# Fitting a nanobody to a DUF2750 domain protein

The target is a DUF2750 domain-containing protein from Gammaproteobacteria. Its binding site poses a mixed chemical problem: aromatic side chains lie among acidic ones, across strands, helices and a loop. A binder has to cover the greasy patches while finding partners for the polar groups it buries.

Target sequence: MSPEDQKALSNLSAEERYDYLLDAIIKNEQVWTLQSVDGVVLMSSDRVECLPIWPHAELAKEWASGDWDDCYPASIDLDSWMSRWLPGMEEDGYSLAMFPSVNEEGIVMTPAELRDQLETED

Starting nanobody: QVQLQESGGGLVQAGGSLRLSCAASGSDGEILIAGWYRQAPGKQRELVAVISDASTYYADSVKGRFTISRDNAKNTVYLQMDSLRPEDTAVYYCNALIFTDSLSDYWGQGTQVTVSS

The two are predicted to dock like this:
């Protein structure tokens, strides 16, 4: 994506980023996470451990440019997301941070809530 | 218990090739994300390559020379290393996030790669 598009998306409100992310996951049939030298990146939000996710690799990389600058984007196919990741995260008690940006945190939801949204939007 | 078993390391001359393998055994779990990492003596561990369902990532130092791949039927991840350089000398570790009912992260024991000049 162009740098102009990347900046515009990062400046959206949390609700606008959430809506964009849901549409992008369905349209592109994938979601982006980050990997570090210690495995998948997890963050704390409101005292809950969350997996941050993004609609595009460039946005995940942009978010990582600060304290996480040694991290790398990794995509997950929608089929694997729905049948493996969300159930596994639900079992482990993790939540999701929906498209956090450098300027603002993302909406937090449970794996069950996101599964319901993705099934409804499809 | 799940175990990751690396193989394929060894001694090779600069410019040569090696293929590392990492097989998950001991459960019916499925690899979701896997990666190869390396640690040279006195250095911190660094990420070499990552593979997920549809994407790969490579460190700049290996881009164009190394290829990560996977065989889901064998629950195995590979690292094809071409055009090897002495700077690639390190212990190479496999890491995988594996799904059973939950998500669990596993590390292999490491395999030595030594590239002579």
């Amino acid at each position: 994506m162009s740098p102009e598009d990347q900046k515009a998306l990062s400046n959206l409100s949390a609700e606008e980023r959430y809506d964009y992310l849901l549409d992008a996951i369905i349209k592109n049939e994938q979601v982006w996470t980050l990997q570090s030298v210690d495995g998948v990146v997890l963050m704390s939000s409101d005292r809950v451990e969350c997996l941050p996710i993004w609609p595009h690799a460039e946005l995940a990389k942009e978010w990582a440019s600060g304290d996480w600058d040694d991290c790398y984007p990794a995509s997950i196919d929608l089929d694997s997301w729905m049948s493996r990741w969300l159930p596994g995260m639900e079992e482990d008690g993790y939540s999701l941070a929906m498209f956090p940006s450098v300027n603002e945190e993302g909406i937090v939801m449970t794996p069950a809530e996101l599964r319901d949204q993705l099934e409804t939007e499809d | 218990q799940v175990q990751l078993q690396e193989s394929g390391g060894g001694l090779v001359q600069a410019g040569g090739s090696l293929r590392l393998s990492c097989a998950a055994s001991g459960s019916d779990g499925e690899i979701l994300i896997a990666g190869w990492y390396r640690q040279a003596p006195g250095k911190q561990r660094e990420l070499v390559a990552v593979i997920s369902d549809a994407s790969t990532y490579y460190a700049d130092s290996v881009k164009g020379r190394f290829t990560i791949s996977r065989d889901n039927a064998k629950n195995t991840v590979y690292l094809q290393m071409d055009s090897l350089r002495p700077e690639d000398t390190a212990v190479y570790y496999c890491n995988a996030l594996i799904f059973t009912d939950s998500l669990s992260d596993y590390w292999g024991q490491g395999t030595q790669v030594t590239v002579s000049s």

Residues are numbered sequentially along each chain, not by an antibody scheme. All structures and binding effects here are computed, and none has been tested experimentally. Mutations are always in the binder, and each mutant is compared with the parent, the best design up to that point.

## The aromatic patches and the target strand

L32M/Y57M changes two hydrophobic contacts. L32, in CDR1, rests against target R84 and W85, and Y57, in CDR2, against target Y72. The mutant is predicted to bind more weakly, so the parent stays. Both methionines keep the old partners, and M57 also reaches target P73, while CDR3 loses packing on target G88 and E91. Flexible chains may fit less firmly, though neither mutation can be blamed alone.

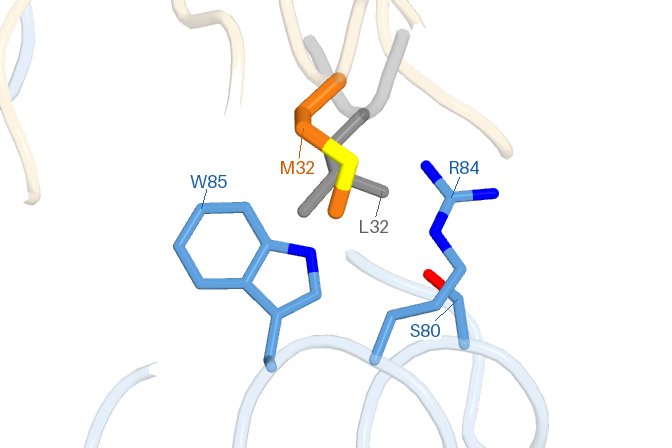
L32M near target S80, R84 and W85, with the old side chain gray, the new one orange and target residues blue. In every panel, a dashed line is a polar contact in that particular model; the text goes by what most predictions agree on, which may be fewer bonds.

S52R replaces a CDR2 serine that hydrogen-bonds to the backbone of target S75. By the model, this mutant is far less likely to bind. No reliable binding mode emerges, probably because a long, charged arginine finds no room so close to the strand.

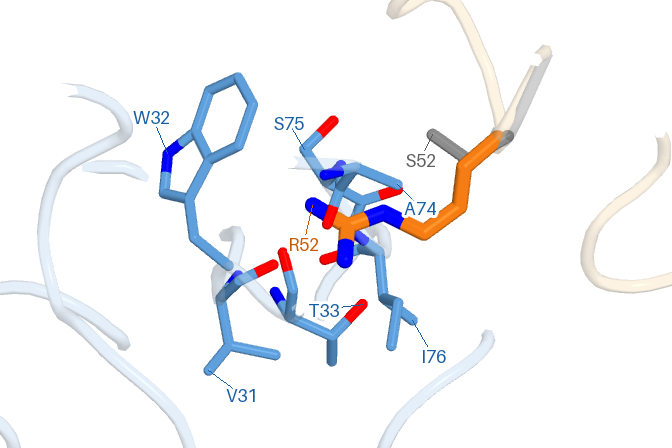
S52R laid onto the parent's pose, near target W32, A74, S75 and I76.

L32M/S52Q/L103G alters all three CDRs. Alongside L32 and S52, it changes CDR3's L103, which lies against target W85 and G88 and hydrogen-bonds through its backbone to target D92. The mutant comes out behind in the prediction. M32 keeps its partners, and Q52 retains the S75 bond while adding packing on target A74 and I76. G103, however, only grazes D92, and binder S55 loses contact with target W32. Lost packing plausibly outweighs the gains.

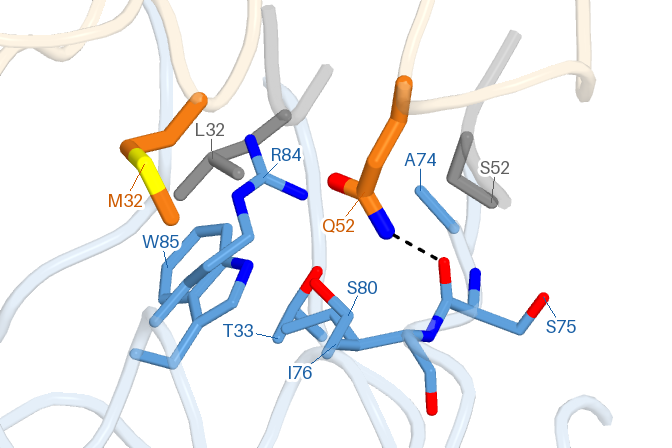
S52Q and L32M with target A74, S75, I76, R84 and W85.

Y57W enlarges the ring that meets target Y72. Predicted binding is about the same, and the parent is kept. Tryptophan finds only that same partner, so its extra surface seems to go unused.

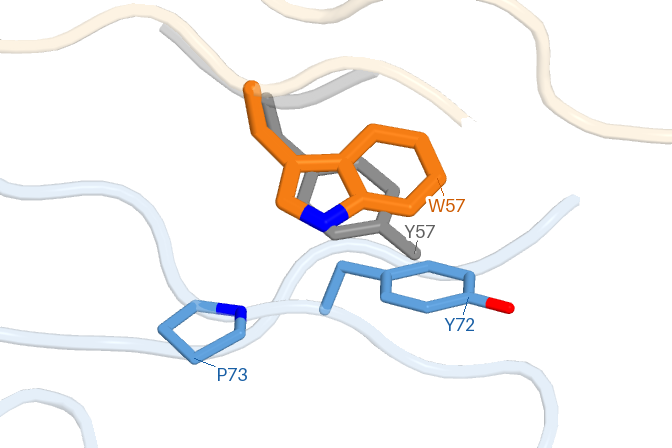
Y57W beside target Y72 and P73.

## The helical face and the CDR2 turn

L103M unbranches the leucine lying against target W85 and G88. It is expected to reduce affinity sharply. Methionine keeps W85 and the backbone bond to D92, but trades G88 for target M89 and Y94. In the framework, binder R45 loses its bond to target V37 and its salt bridge with target D38. The longer reach may shift the whole nanobody at the expense of these distant contacts.

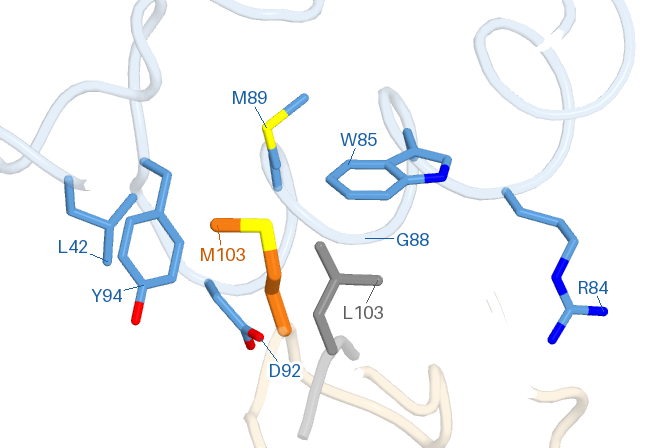
L103M among target W85, G88, M89, D92 and Y94.

E30S/D53T/S55H changes three polar contacts. Binder E30 forms a salt bridge with target R84, D53 hydrogen-bonds to target S80 and the D77 backbone, and S55 bonds to target S75 while touching W32. The mutant is far inferior by the score. Its placement is uncertain, and the lost salt bridge cannot be separated from possible crowding in CDR2.

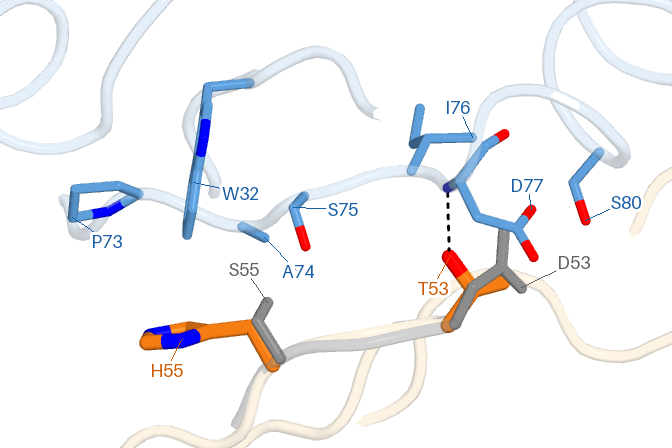
D53T and S55H near target W32, S75, D77 and S80.

V50A/S55G trims two CDR2 residues: V50, which just brushes target Q35, and S55, with its bonds to target S75. The prediction puts this mutant far behind, with no dependable complex. Losing the serine hydroxyl and loosening the loop is a plausible cause, but the smaller residue at 50 could also contribute.

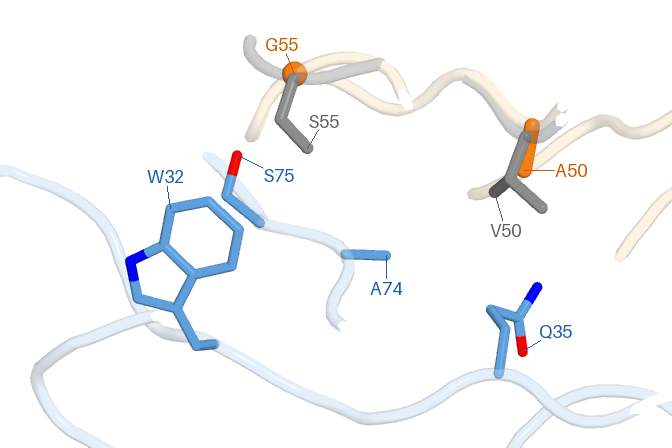
S55G and V50A laid onto the parent's pose, near target W32, Q35, A74 and S75.

F99V shrinks a CDR3 side chain that covers target R84 and G88. Binding becomes much less likely, by the model, which cannot settle on an orientation. Glycine leaves a shallow hollow on a helix, and valine is probably too short to cover it as a flat ring does.

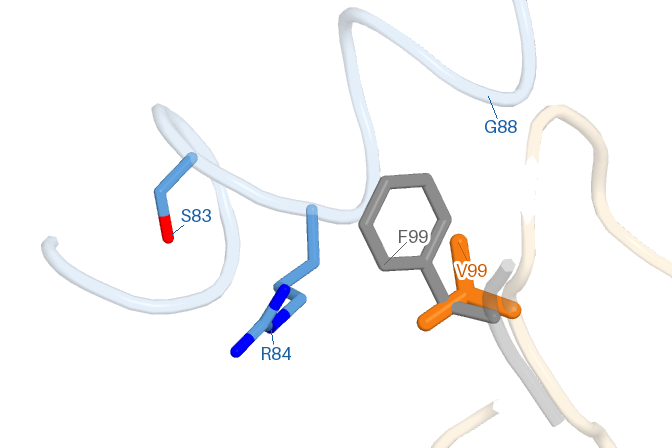
F99V near target S83, R84 and G88.

D53S removes a carboxylate that bonds to target S80 and the D77 backbone but sits near D77's own negative charge. This mutant is predicted to bind more tightly and becomes the parent. Serine bonds to both the backbone and side chain of D77, and binder A54 gains a backbone-to-backbone bond with target S75, although S55 gives up its bond to that side chain. Relief of charge repulsion likely helps in this version of the loop.

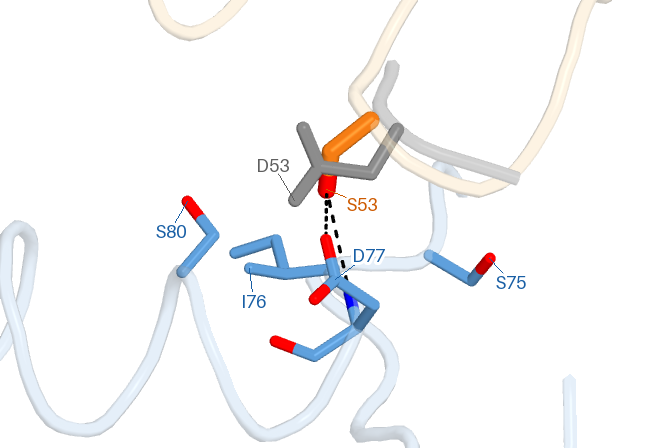
D53S with target S75, I76, D77 and S80.

A54S adds a hydroxyl to the alanine now nestled against target S75, I76 and D77. A large drop in affinity is expected, and the mutation is not kept. Serine forms hydrogen bonds with S75 and D77, but the packing and the backbone-to-backbone bond disappear. In this closely seated turn, the new bonds apparently do not repay the disturbance.

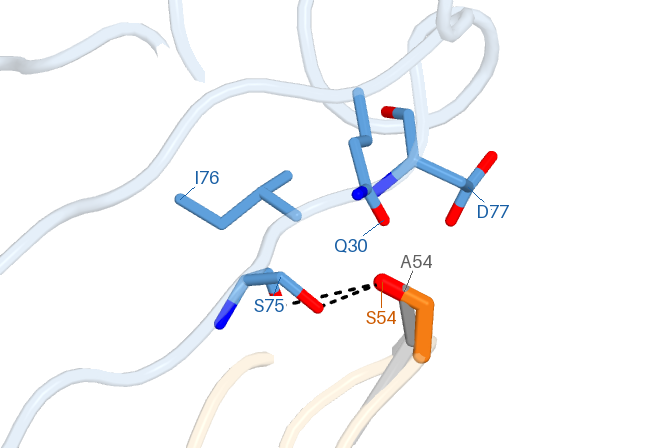
A54S with target Q30, S75, I76 and D77.

L32K/A54H/L103Y replaces three nonpolar residues. L32 touches target R84 and W85, A54 lies along the strand, and L103 in this parent meets target G88 and M89. The mutant is much less likely to bind, by the model, and has no trustworthy fit. Lysine could repel R84, and either ring could crowd its site.

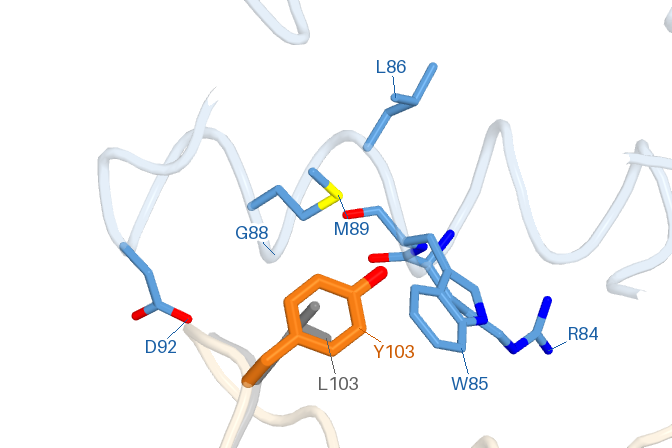
L103Y laid onto the parent's pose, near target W85, G88, M89 and D92.

## The acidic loop and the central strands

D105Q neutralizes a CDR3 aspartate that makes only glancing contact with target D38 and G39. It is expected to enhance affinity and is carried forward. Glutamine hydrogen-bonds to the backbone of target D38 and V40, while binder L103 slips off target M89. The longer amide can donate hydrogen bonds, which likely suits this acidic loop better than another negative charge.

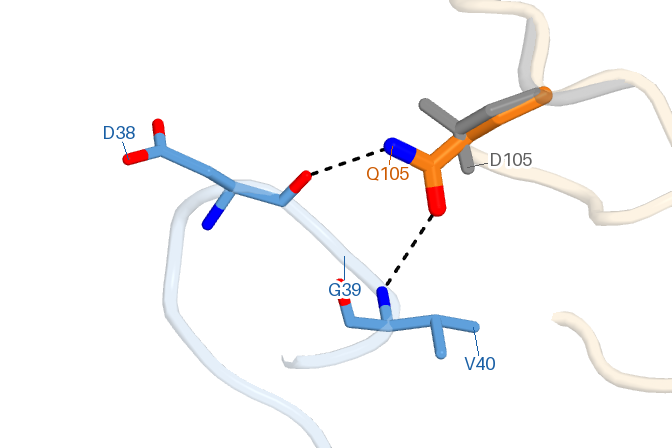
D105Q beside target D38, G39 and V40.

S53D/Y57A restores aspartate in place of the serine bonded to target D77 and removes the ring lying on target Y72. The mutant comes out ahead in the prediction and is the new parent. A57 still touches Y72. D53 keeps the backbone bond but again brings like charges together, and binder A54 draws away from the strand. These contacts do not explain the gain, though it shows that position 57 can do without a ring.

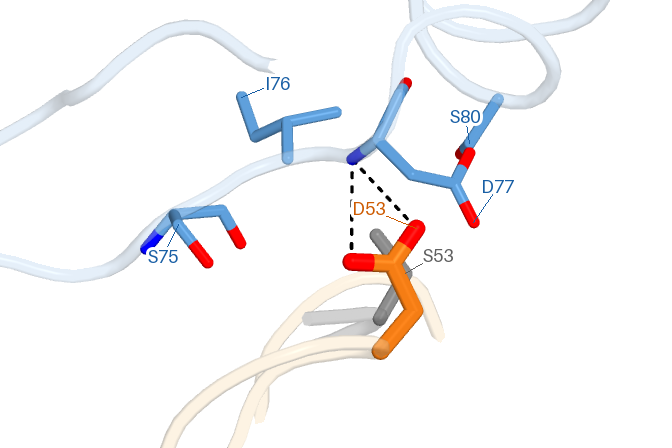
S53D with target S75, I76, D77 and S80.

I33L moves the branch point of a CDR1 side chain that sits against target Q35 and W85. The score is essentially unchanged, so isoleucine stays. Leucine keeps both partners and adds target V40, while binder Y37 gains a bond to Q35. Either aliphatic shape seems adequate here.

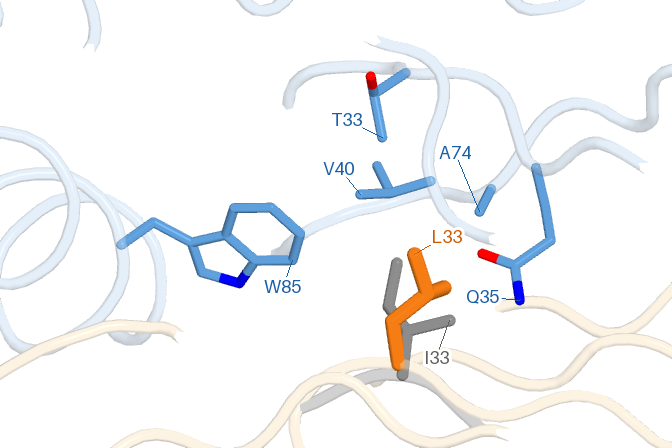
I33L among target Q35, V40, A74 and W85.

S52G/A54S/D101T changes S52, bonded to the target S75 backbone, and two lightly engaged residues: A54 near target S75, and CDR3's D101 near target P87, G88 and E91. The mutant is superior by the score, and all three mutations are carried forward. G52 and T101 make little contact, while S54 bonds to target S75 and D77. Glycine may let the turn accommodate a serine that was costly in the earlier parent, and threonine removes a charge near E91. Neither explanation is tested separately.

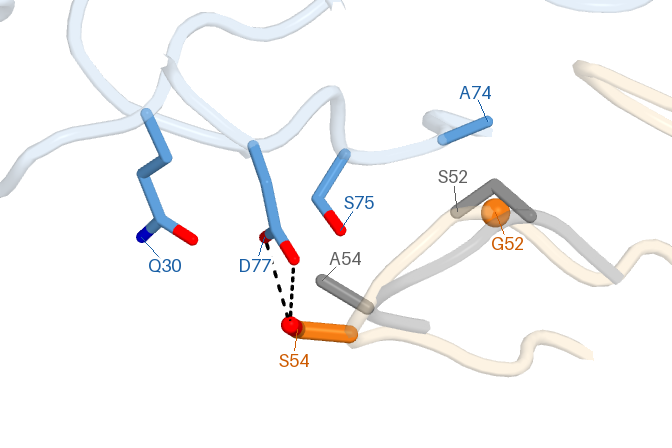
A54S and S52G with target Q30, A74, S75 and D77.

## CDR3 and the rim of the site

N95G/L97H/S102Y reworks CDR3, where N95 hydrogen-bonds to target Q35, L97 touches target W85, and S102 touches target E91. Predicted affinity holds about level, and the parent stands. G95 has no lasting contact, H97 spans target G39, V40 and W85, and Y102 stays on E91. Binder Q105 loses its bond to V40, so gains and losses may cancel.

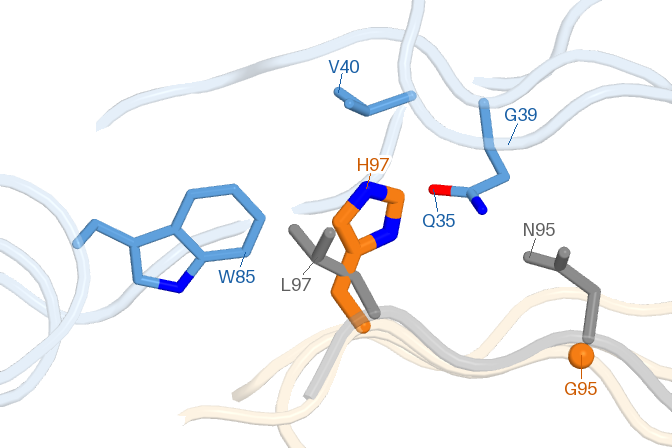
L97H and N95G with target Q35, G39, V40 and W85.

S54A/S102H/Q105R replaces S54, bonded to target S75 and D77, S102, against target E91, and Q105, bonded to the target V40 backbone. The mutant is predicted to bind far more weakly. No convincing complex forms, even though arginine might seem suited to an acidic loop. Lost hydrogen bonds or added bulk could be responsible.

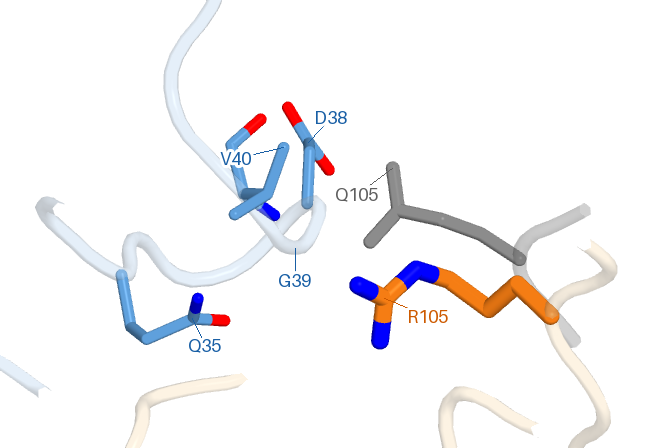
Q105R near target Q35, D38, G39 and V40.

D53L/Y58W/S102A changes D53, now bonded to the backbone of target S75 and D77, along with Y58, which skims target Y72, and S102 beside target E91. This mutant falls far behind in the prediction, without a well-defined orientation. Leucine cannot make the side-chain hydrogen bond that aspartate and serine both offer, a possible cause that the other mutations leave unproven.

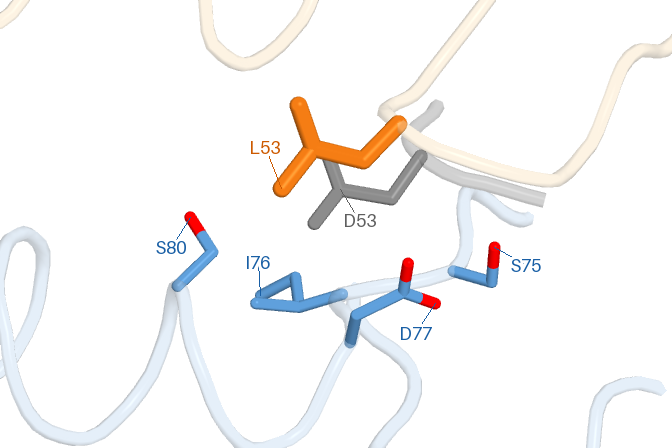
D53L laid onto the parent's pose, near target S75, I76, D77 and S80.

T101Y puts a ring where threonine only skirts target P87, G88 and E91. The model finds no appreciable difference in binding, and threonine is retained. Tyrosine lies against E91, but this peripheral contact apparently adds little.

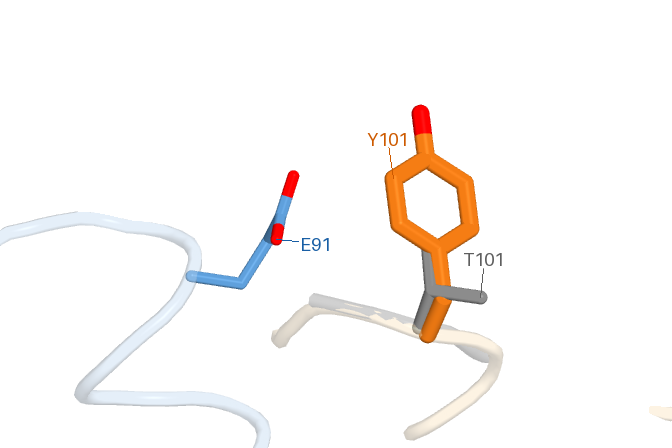
T101Y beside target E91.

## What this target wants from a binder

The best design carries S52G/A54S/Y57A/D101T/D105Q, with position 53 back at aspartate. It is predicted to bind much more tightly than the starting nanobody, with a confidently modeled interface.

Final nanobody: QVQLQESGGGLVQAGGSLRLSCAASGSDGEILIAGWYRQAPGKQRELVAVIGDSSTAYADSVKGRFTISRDNAKNTVYLQMDSLRPEDTAVYYCNALIFTTSLSQYWGQGTQVTVSS

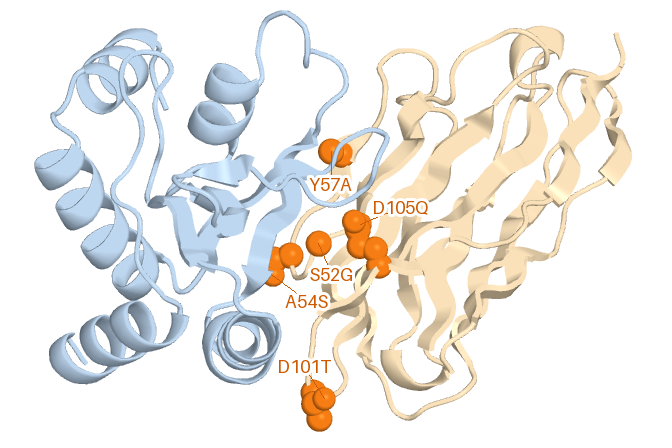
The final complex, with the target pale blue, the binder pale orange and side chains that differ from the start as orange spheres.

The predictions favor hydrophobic cover over target R84, W85 and G88, supplied by binder L32, I33, L97, F99 and L103. Position 99 wants a broad side chain such as phenylalanine and 103 prefers leucine to methionine, while 33 accepts isoleucine or leucine. Binder E30 adds a salt bridge to R84.

Along target S75 to D77, the predictions favor a compact CDR2: a small residue at 52 and short hydrogen-bonding side chains at 53 to 55. These positions appear to depend on their neighbors, so they are best judged together. Positions 57 and 101 need no large side chain.

At the target's acidic loop, the favored arrangement is a neutral amide at binder 105 reaching the backbone, with framework Y37 and R45 holding target Q35 to D38.

The changes to avoid, by the model, are bulk at 52, a small side chain at 99, a longer reach at 103 and a negative charge at 105. Extra contacts are a poor guide, since several mutants gain them with no predicted benefit.